The target is the small subunit of exodeoxyribonuclease 7 from Cyanophyceae: MSDSTRTSRRKSASVPNQEAWNYEVTVAKVEAIVNKIESGEMELASVFDEFNAAIEYLRQCENFLAQKRQQMNLVIHTLAEETESF

The starting design is a 71-residue minibinder: MEKTDYDKITEDLRSFLDEAEEELSKLKLSLMTLVFRYVSGNSGDDGGDGKEVIEALKRSIEKIFEKIEKE

Here is the predicted structure of the unmutated complex.
């Protein structure tokens, strides 16, 4: 007597049960990495690890801005259509 | 409701996003350049060009924060 409404098998494939990602925090992490490397006290291997992390953070930021642009364009387009109708 | 007001709002929003995306692209390119210079600098003599790239990265990051705060 299962009520077949259980079906949402979507196992976090679309949402990785993590904390909400934040654009400003991520940019700050990149700035911190740059400051750390500029200090010049890191071993070369550590510098490469920090570079890779910073590059990944930047990719996340780019993706966020692209998604926001698409979302904003859709909203603005809808509002423009209503205005033209009248 | 005027189309002119709507166009202005749309242009302002797009300009903001365009500028943020461009600064991010510059920051990414600067960081990749910094990586390349570190790799190359291990086997050559140079004039400390790494500092210039770091300063460019810092300026790009500051501009990104400035745009967010202005929002």

The site is mostly helical and largely hydrophobic, with target Leu44, Phe51, Leu58, Leu65 and Met72 among its greasy residues, and Glu62 and Arg69 offering charges. The binder lays a long first helix along this surface, while its second helix rests against target Val27 and Val34. All the structures here are computed, and every verdict on binding is a prediction from a modeled interface, not a measurement.

The first design changes the binder's aspartate 18 to glutamate and leucine 31 to alanine. Computed binding goes down, and no reliable pose emerges. In the starting design, Asp18 forms a salt bridge with target Arg69, and Leu31 sits against target Phe51, Ala54 and Ile55. Glutamate keeps the charge, while alanine gives up most of a hydrophobic side chain, making it the likelier culprit.

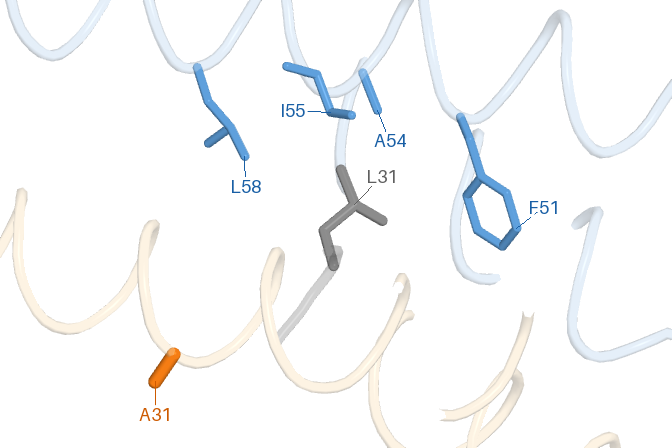
Leucine 31 to alanine, overlaid on the earlier pose near target Phe51, Ala54, Ile55 and Leu58, with the old side chain gray, the new one orange and target residues blue. Here and below, any dashes link polar atoms that lie close in one sampled model; a bond that most other predictions lack is treated as absent in the text.

Back on the starting design, lysine 3 to valine and arginine 14 to lysine are predicted to be harmless. Position 3 has no lasting contact either way. Arg14 only grazes target Asn73, and Lys14 leans on target Met72, but some contacts elsewhere fade. The starting design remains the running best.

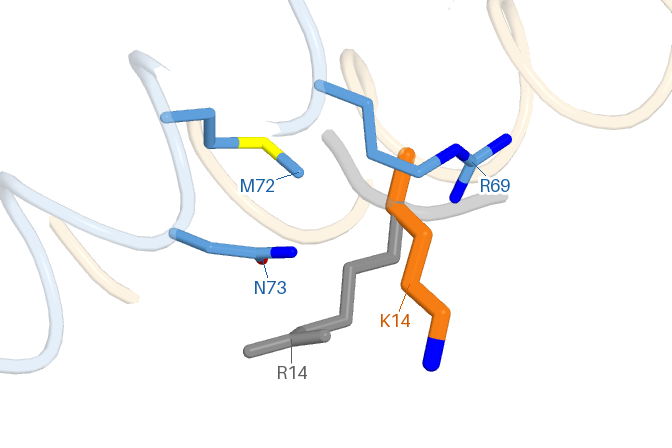
Arginine 14 to lysine, beside target Arg69, Met72 and Asn73.

Leucine 31 to methionine and leucine 57 to isoleucine leave computed binding about level and are not kept. Met31 holds on to target Phe51 and Ile55, trading Ala54 for Val34 and Leu58. Ile57, on the second helix, touches target Val34 just as leucine does. Both swaps preserve hydrophobic bulk, which probably explains the tolerance.

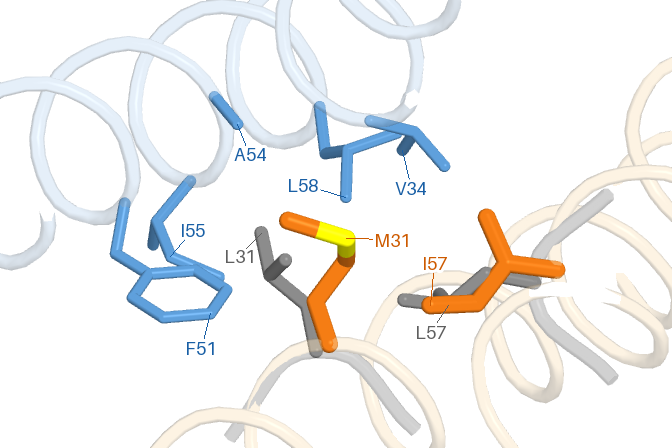
Leucine 31 to methionine and leucine 57 to isoleucine, with target Val34, Phe51 and Leu58.

Next come leucine 34 to threonine and valine 53 to methionine. The pair is expected to enhance affinity and becomes the running best. The pose shifts: position 34 leaves target Phe51 for Val34, Ile37 and Glu38, a mixed patch that may suit threonine's methyl and hydroxyl groups. Where Val53 has no stable partner, the longer Met53 reaches target Leu44 and Ala45, and the second helix now lies by target Phe48 and Phe51. Either mutation could drive the rearrangement.

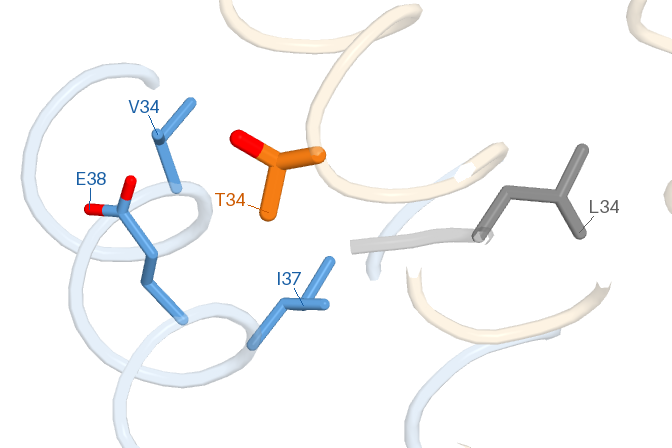
Leucine 34 to threonine near target Val34, Ile37 and Glu38, with the old binder overlaid on the new pose.

Leucine 27 to isoleucine, leucine 31 to asparagine and alanine 56 to glutamine are together predicted to be very harmful. The model finds no convincing pose. In the running best, Leu27 meets target Val30, Glu31 and Leu58, Leu31 nestles among target Val34, Phe51, Ala54 and Ile55, and Ala56 touches target Phe48. Putting polar amides into those last two greasy spots is the probable cost.

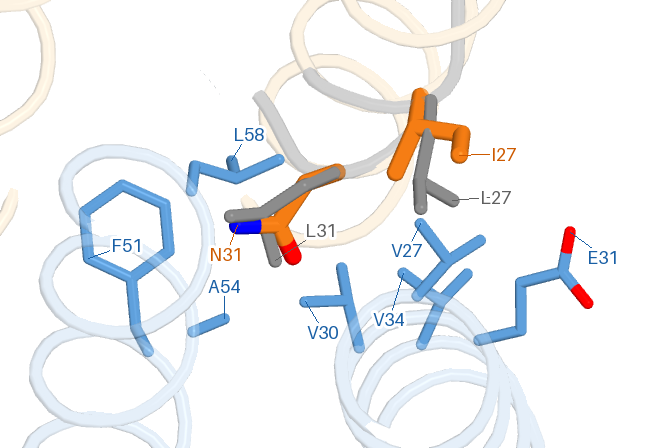
Leucine 31 to asparagine and leucine 27 to isoleucine, among target Val30, Val34, Phe51 and Leu58.

With leucine 24 to alanine, tyrosine 38 to tryptophan and alanine 56 to isoleucine, predicted affinity hardly moves, and the running best stands. Ala24 gives up leucine's packing against target Leu58, Cys61 and Glu62. Trp38 still covers target Ile37, Leu44 and Val47 and adds Glu43, but loses tyrosine's hydrogen bonds to the backbone of target Met42 and Leu44. Ile56 stays on target Phe48. Gains and losses may be cancelling.

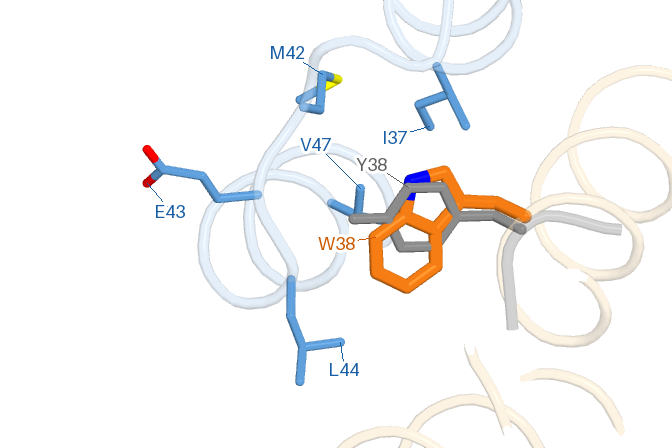
Tyrosine 38 to tryptophan, beside target Ile37, Met42, Glu43, Leu44 and Val47.

Leucine 27 to isoleucine, valine 39 to isoleucine and leucine 57 to methionine are computed to be favorable, and all three carry forward. Ile27 keeps target Val30 and Glu31 but lets go of Leu58, while position 39 stays out of steady contact. Met57 adds target Val47 to leucine's partners, Phe48 and Phe51. A flexible chain fitting around aromatic rings is a plausible source of the gain, though it is not tested alone.

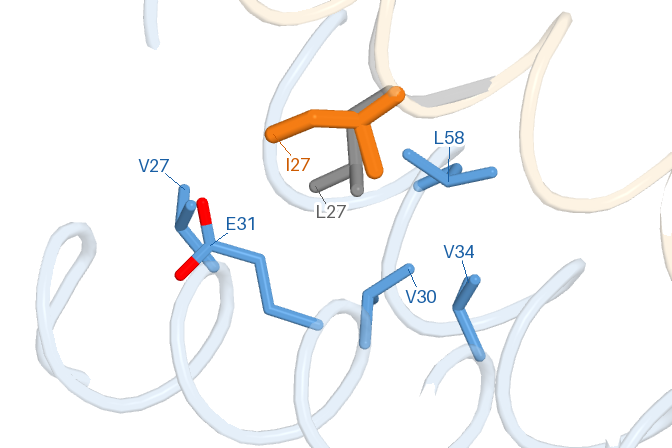
Leucine 27 to isoleucine, near target Val30, Glu31 and Leu58.

Glutamate 21 to leucine with isoleucine 27 to glutamate is expected to reduce affinity. The binder adopts a different pose in which the two positions exchange partners. Leu21 takes over target Val30 and Glu31, while Glu27 inherits target Leu65 and the salt bridge to Arg69. This suggests that the placement of acidic and greasy residues helps set how the helix docks.

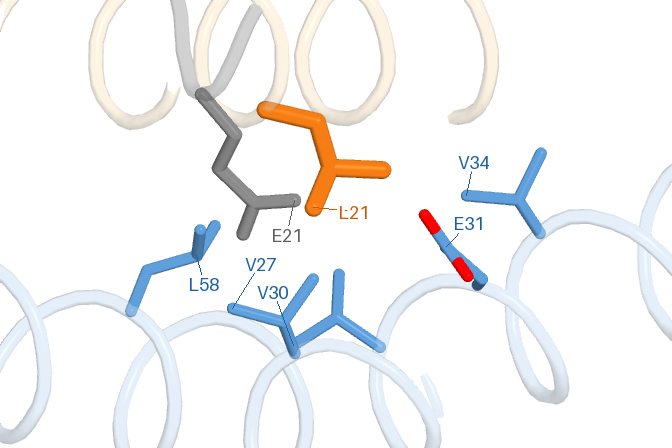
Glutamate 21 to leucine near target Val30 and Glu31, with the old binder overlaid on the new pose.

The next design combines lysine 3 to leucine, threonine 34 to isoleucine and tyrosine 38 to threonine. Computed binding goes down sharply. Position 3 loses only a glancing touch on target Thr83, and Ile34 keeps target Ile37 and Glu38. Thr38, however, retains just target Ile37, giving up Leu44, Val47 and the backbone hydrogen bonds. The missing ring looks like the main loss.

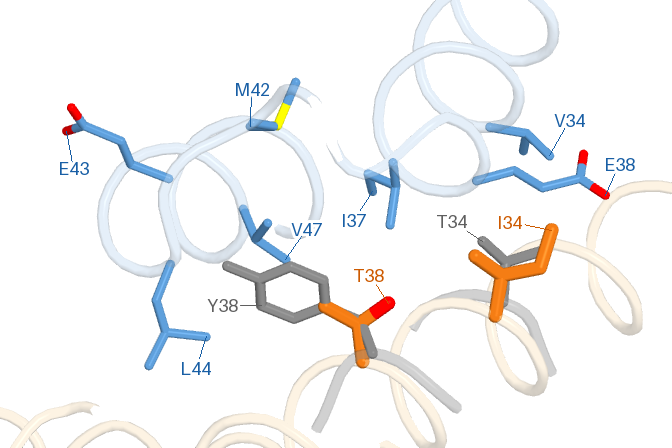
Tyrosine 38 to threonine and threonine 34 to isoleucine, with target Ile37, Glu38, Leu44 and Val47.

Tyrosine 6 to isoleucine, alanine 20 to glutamine and leucine 24 to aspartate are computed to be strongly unfavorable. Ile6 keeps target Leu79 and adds Thr83, and Gln20 keeps target Leu65 and adds Tyr23. Asp24 abandons target Leu58, Cys61 and Glu62 for Leu65. Since alanine was tolerated here, the trouble may be less the lost bulk than a negative charge beside hydrophobic residues and target Glu62.

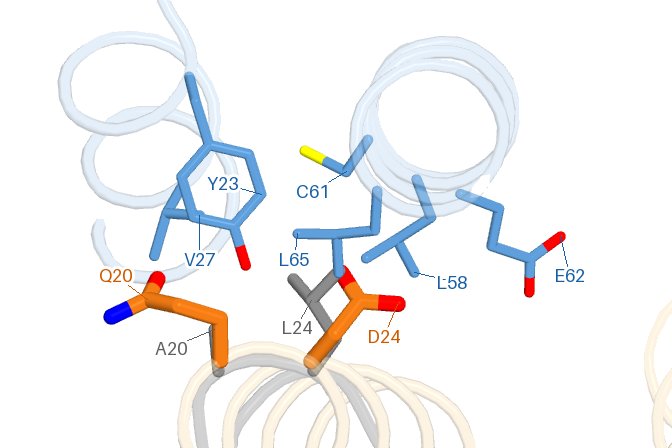
Leucine 24 to aspartate and alanine 20 to glutamine, near target Tyr23, Leu58, Glu62 and Leu65.

Leucine 17 to aspartate and threonine 34 to methionine are expected to reduce affinity greatly, leaving no dependable pose. Leu17 normally lies against target Lys68, Arg69 and Met72. The positive neighbors might seem to invite an acid, but leucine probably uses their hydrocarbon stems, which aspartate covers poorly. Met34 may also crowd target Ile37 and Glu38.

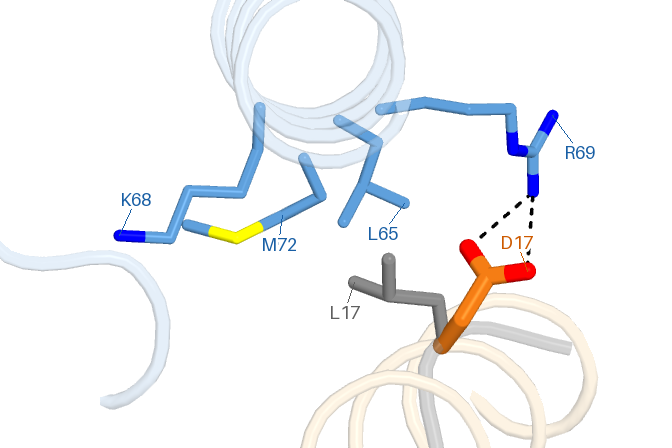
Leucine 17 to aspartate, among target Leu65, Lys68, Arg69 and Met72.

On the second helix, isoleucine 54 to tryptophan and methionine 57 to tryptophan are predicted to be harmful. Position 54 loses target Leu44, and Trp57 keeps target Phe48 and Phe51 but not Val47. The binder's Met53, Ala56 and Ser60 shed contacts too, as though the rigid rings prop the helix away.

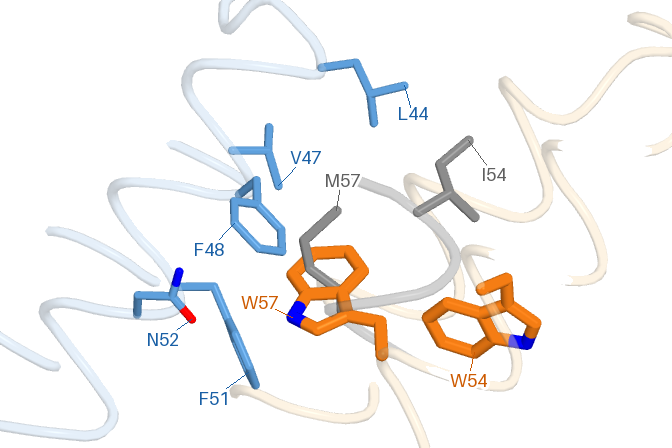
Methionine 57 to tryptophan and isoleucine 54 to tryptophan, by target Leu44, Val47, Phe48 and Phe51.

Computed binding goes down with glutamate 21 to lysine and leucine 31 to phenylalanine. Phe31 adds target Ile55 and Leu58 to leucine's partners, but Lys21 forfeits the salt bridge to target Arg69 and only brushes Leu65. Both designs that replace Glu21 fare worse, hinting that its charge matters, although the phenyl ring could also be a tight fit.

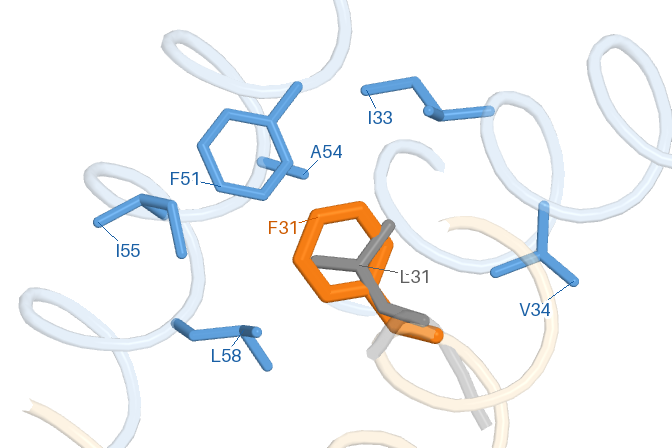
Leucine 31 to phenylalanine, among target Val34, Phe51, Ile55 and Leu58.

Aspartate 18 to tyrosine and isoleucine 64 to valine are predicted to be harmless, and are not carried forward. Tyr18 drops the salt bridge to target Arg69, and Val64 no longer reaches target Ile55. Asp18 may be dispensable because Glu21 also pairs with that arginine.

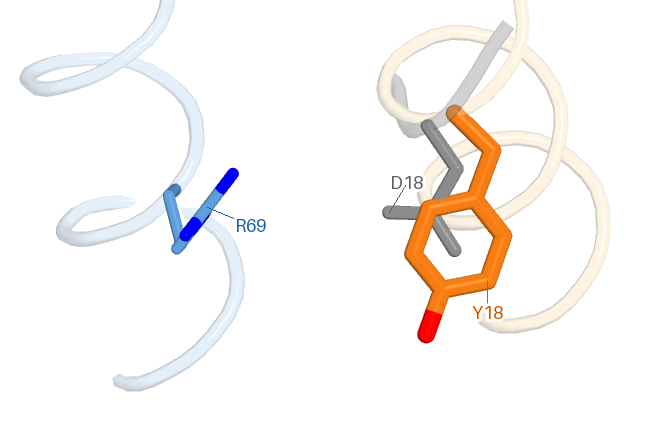
Aspartate 18 to tyrosine, beside target Arg69.

Lysine 63 to glutamate and glutamate 71 to glutamine are predicted to be helpful, giving a new running best. Neither position holds a contact with the target before or after, and the binder's Ile64 slips off target Ile55. The contacts do not explain this gain.

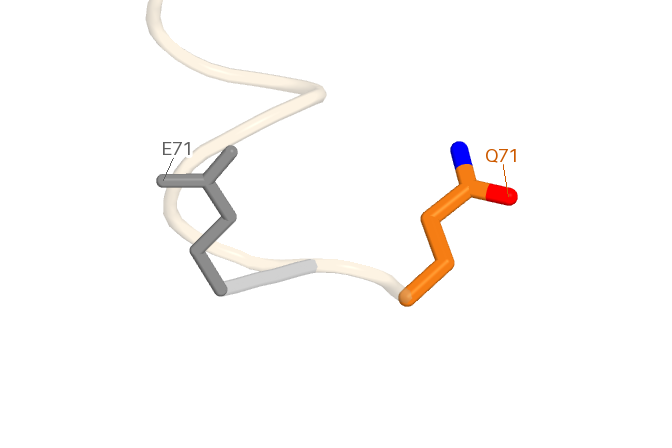
Glutamate 71 to glutamine, with the old binder overlaid on the new pose and no target residue close enough to draw.

Computed binding goes up with serine 60 to lysine and lysine 67 to alanine, and both are kept. Like serine, Lys60 touches target Phe51, but its long chain may cover the ring better. Position 67 stays clear of the target. Far away, the binder's Tyr6 regains a hydrogen bond to the backbone of target Ile76.

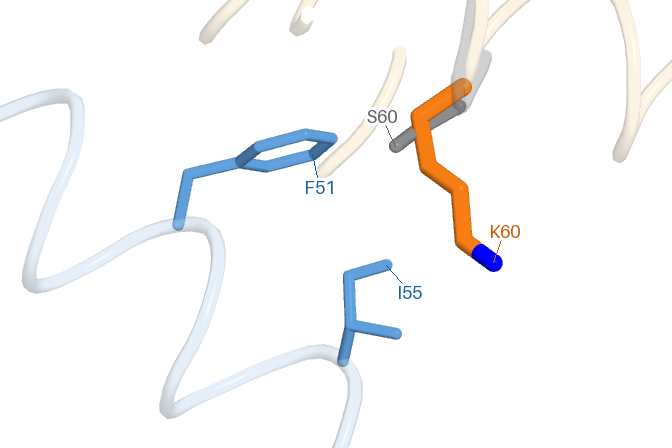
Serine 60 to lysine, near target Phe51 and Ile55.

Isoleucine 9 to serine plus methionine 32 to histidine is computed to be highly unfavorable. The more polar His32 loses methionine's contact with target Phe51, and the Tyr6 hydrogen bond disappears. Position 9 has no regular target partner either way, though serine could weaken the binder's own helix.

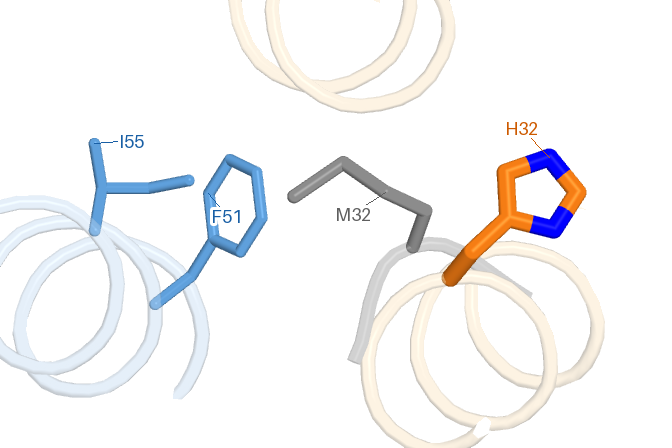
Methionine 32 to histidine, near target Phe51 and Ile55.

Glutamate 19 to aspartate and tyrosine 38 to valine are expected to reduce affinity. Position 19 stays off the interface. Val38 keeps only target Val47, losing Ile37, Leu44 and the backbone hydrogen bonds. Like threonine, it seems too short for a patch that tyrosine and tryptophan can span.

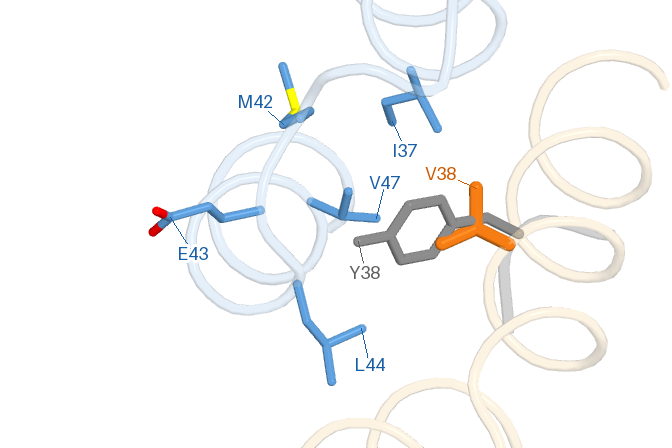
Tyrosine 38 to valine, with target Ile37, Met42, Leu44 and Val47.

The best design overall is the one that adds Lys60 and Ala67, and it also carries Ile27, Thr34, Ile39, Met53, Met57, Glu63 and Gln71. Its modeled interface is confident, and its predicted binding is far better than at the start: MEKTDYDKITEDLRSFLDEAEEELSKIKLSLMTTVFRYISGNSGDDGGDGKEMIEAMKRKIEEIFEAIEKQ

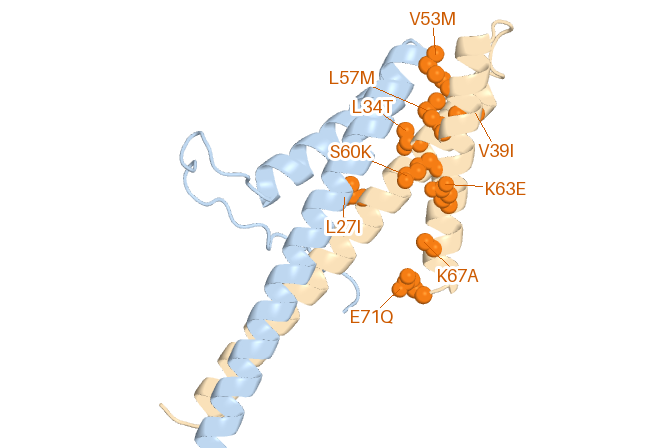
The final complex, with the target pale blue, the binder pale orange and side chains that differ from the start as orange spheres.

Although every mutation was tested in company, the predictions favor a consistent pattern. The first helix carries a hydrophobic stripe: Leu17 against target Lys68, Arg69 and Met72, an uncharged nonpolar residue at 24, isoleucine or leucine at 27, and leucine or methionine at 31 with Met32 beside target Phe51. They also favor Glu21 facing target Arg69, a small threonine at 34, and a large aromatic at 38 over target Ile37, Leu44 and Val47. On the second helix, they favor flexible methionines at 53 and 57, with Lys60, along the target's stretch from Leu44 to Phe51.

The changes to avoid, on the same predictions, are charged or polar residues in the hydrophobic stripe, short side chains at 31 or 38, loss of the acid at 21, and paired tryptophans at 54 and 57.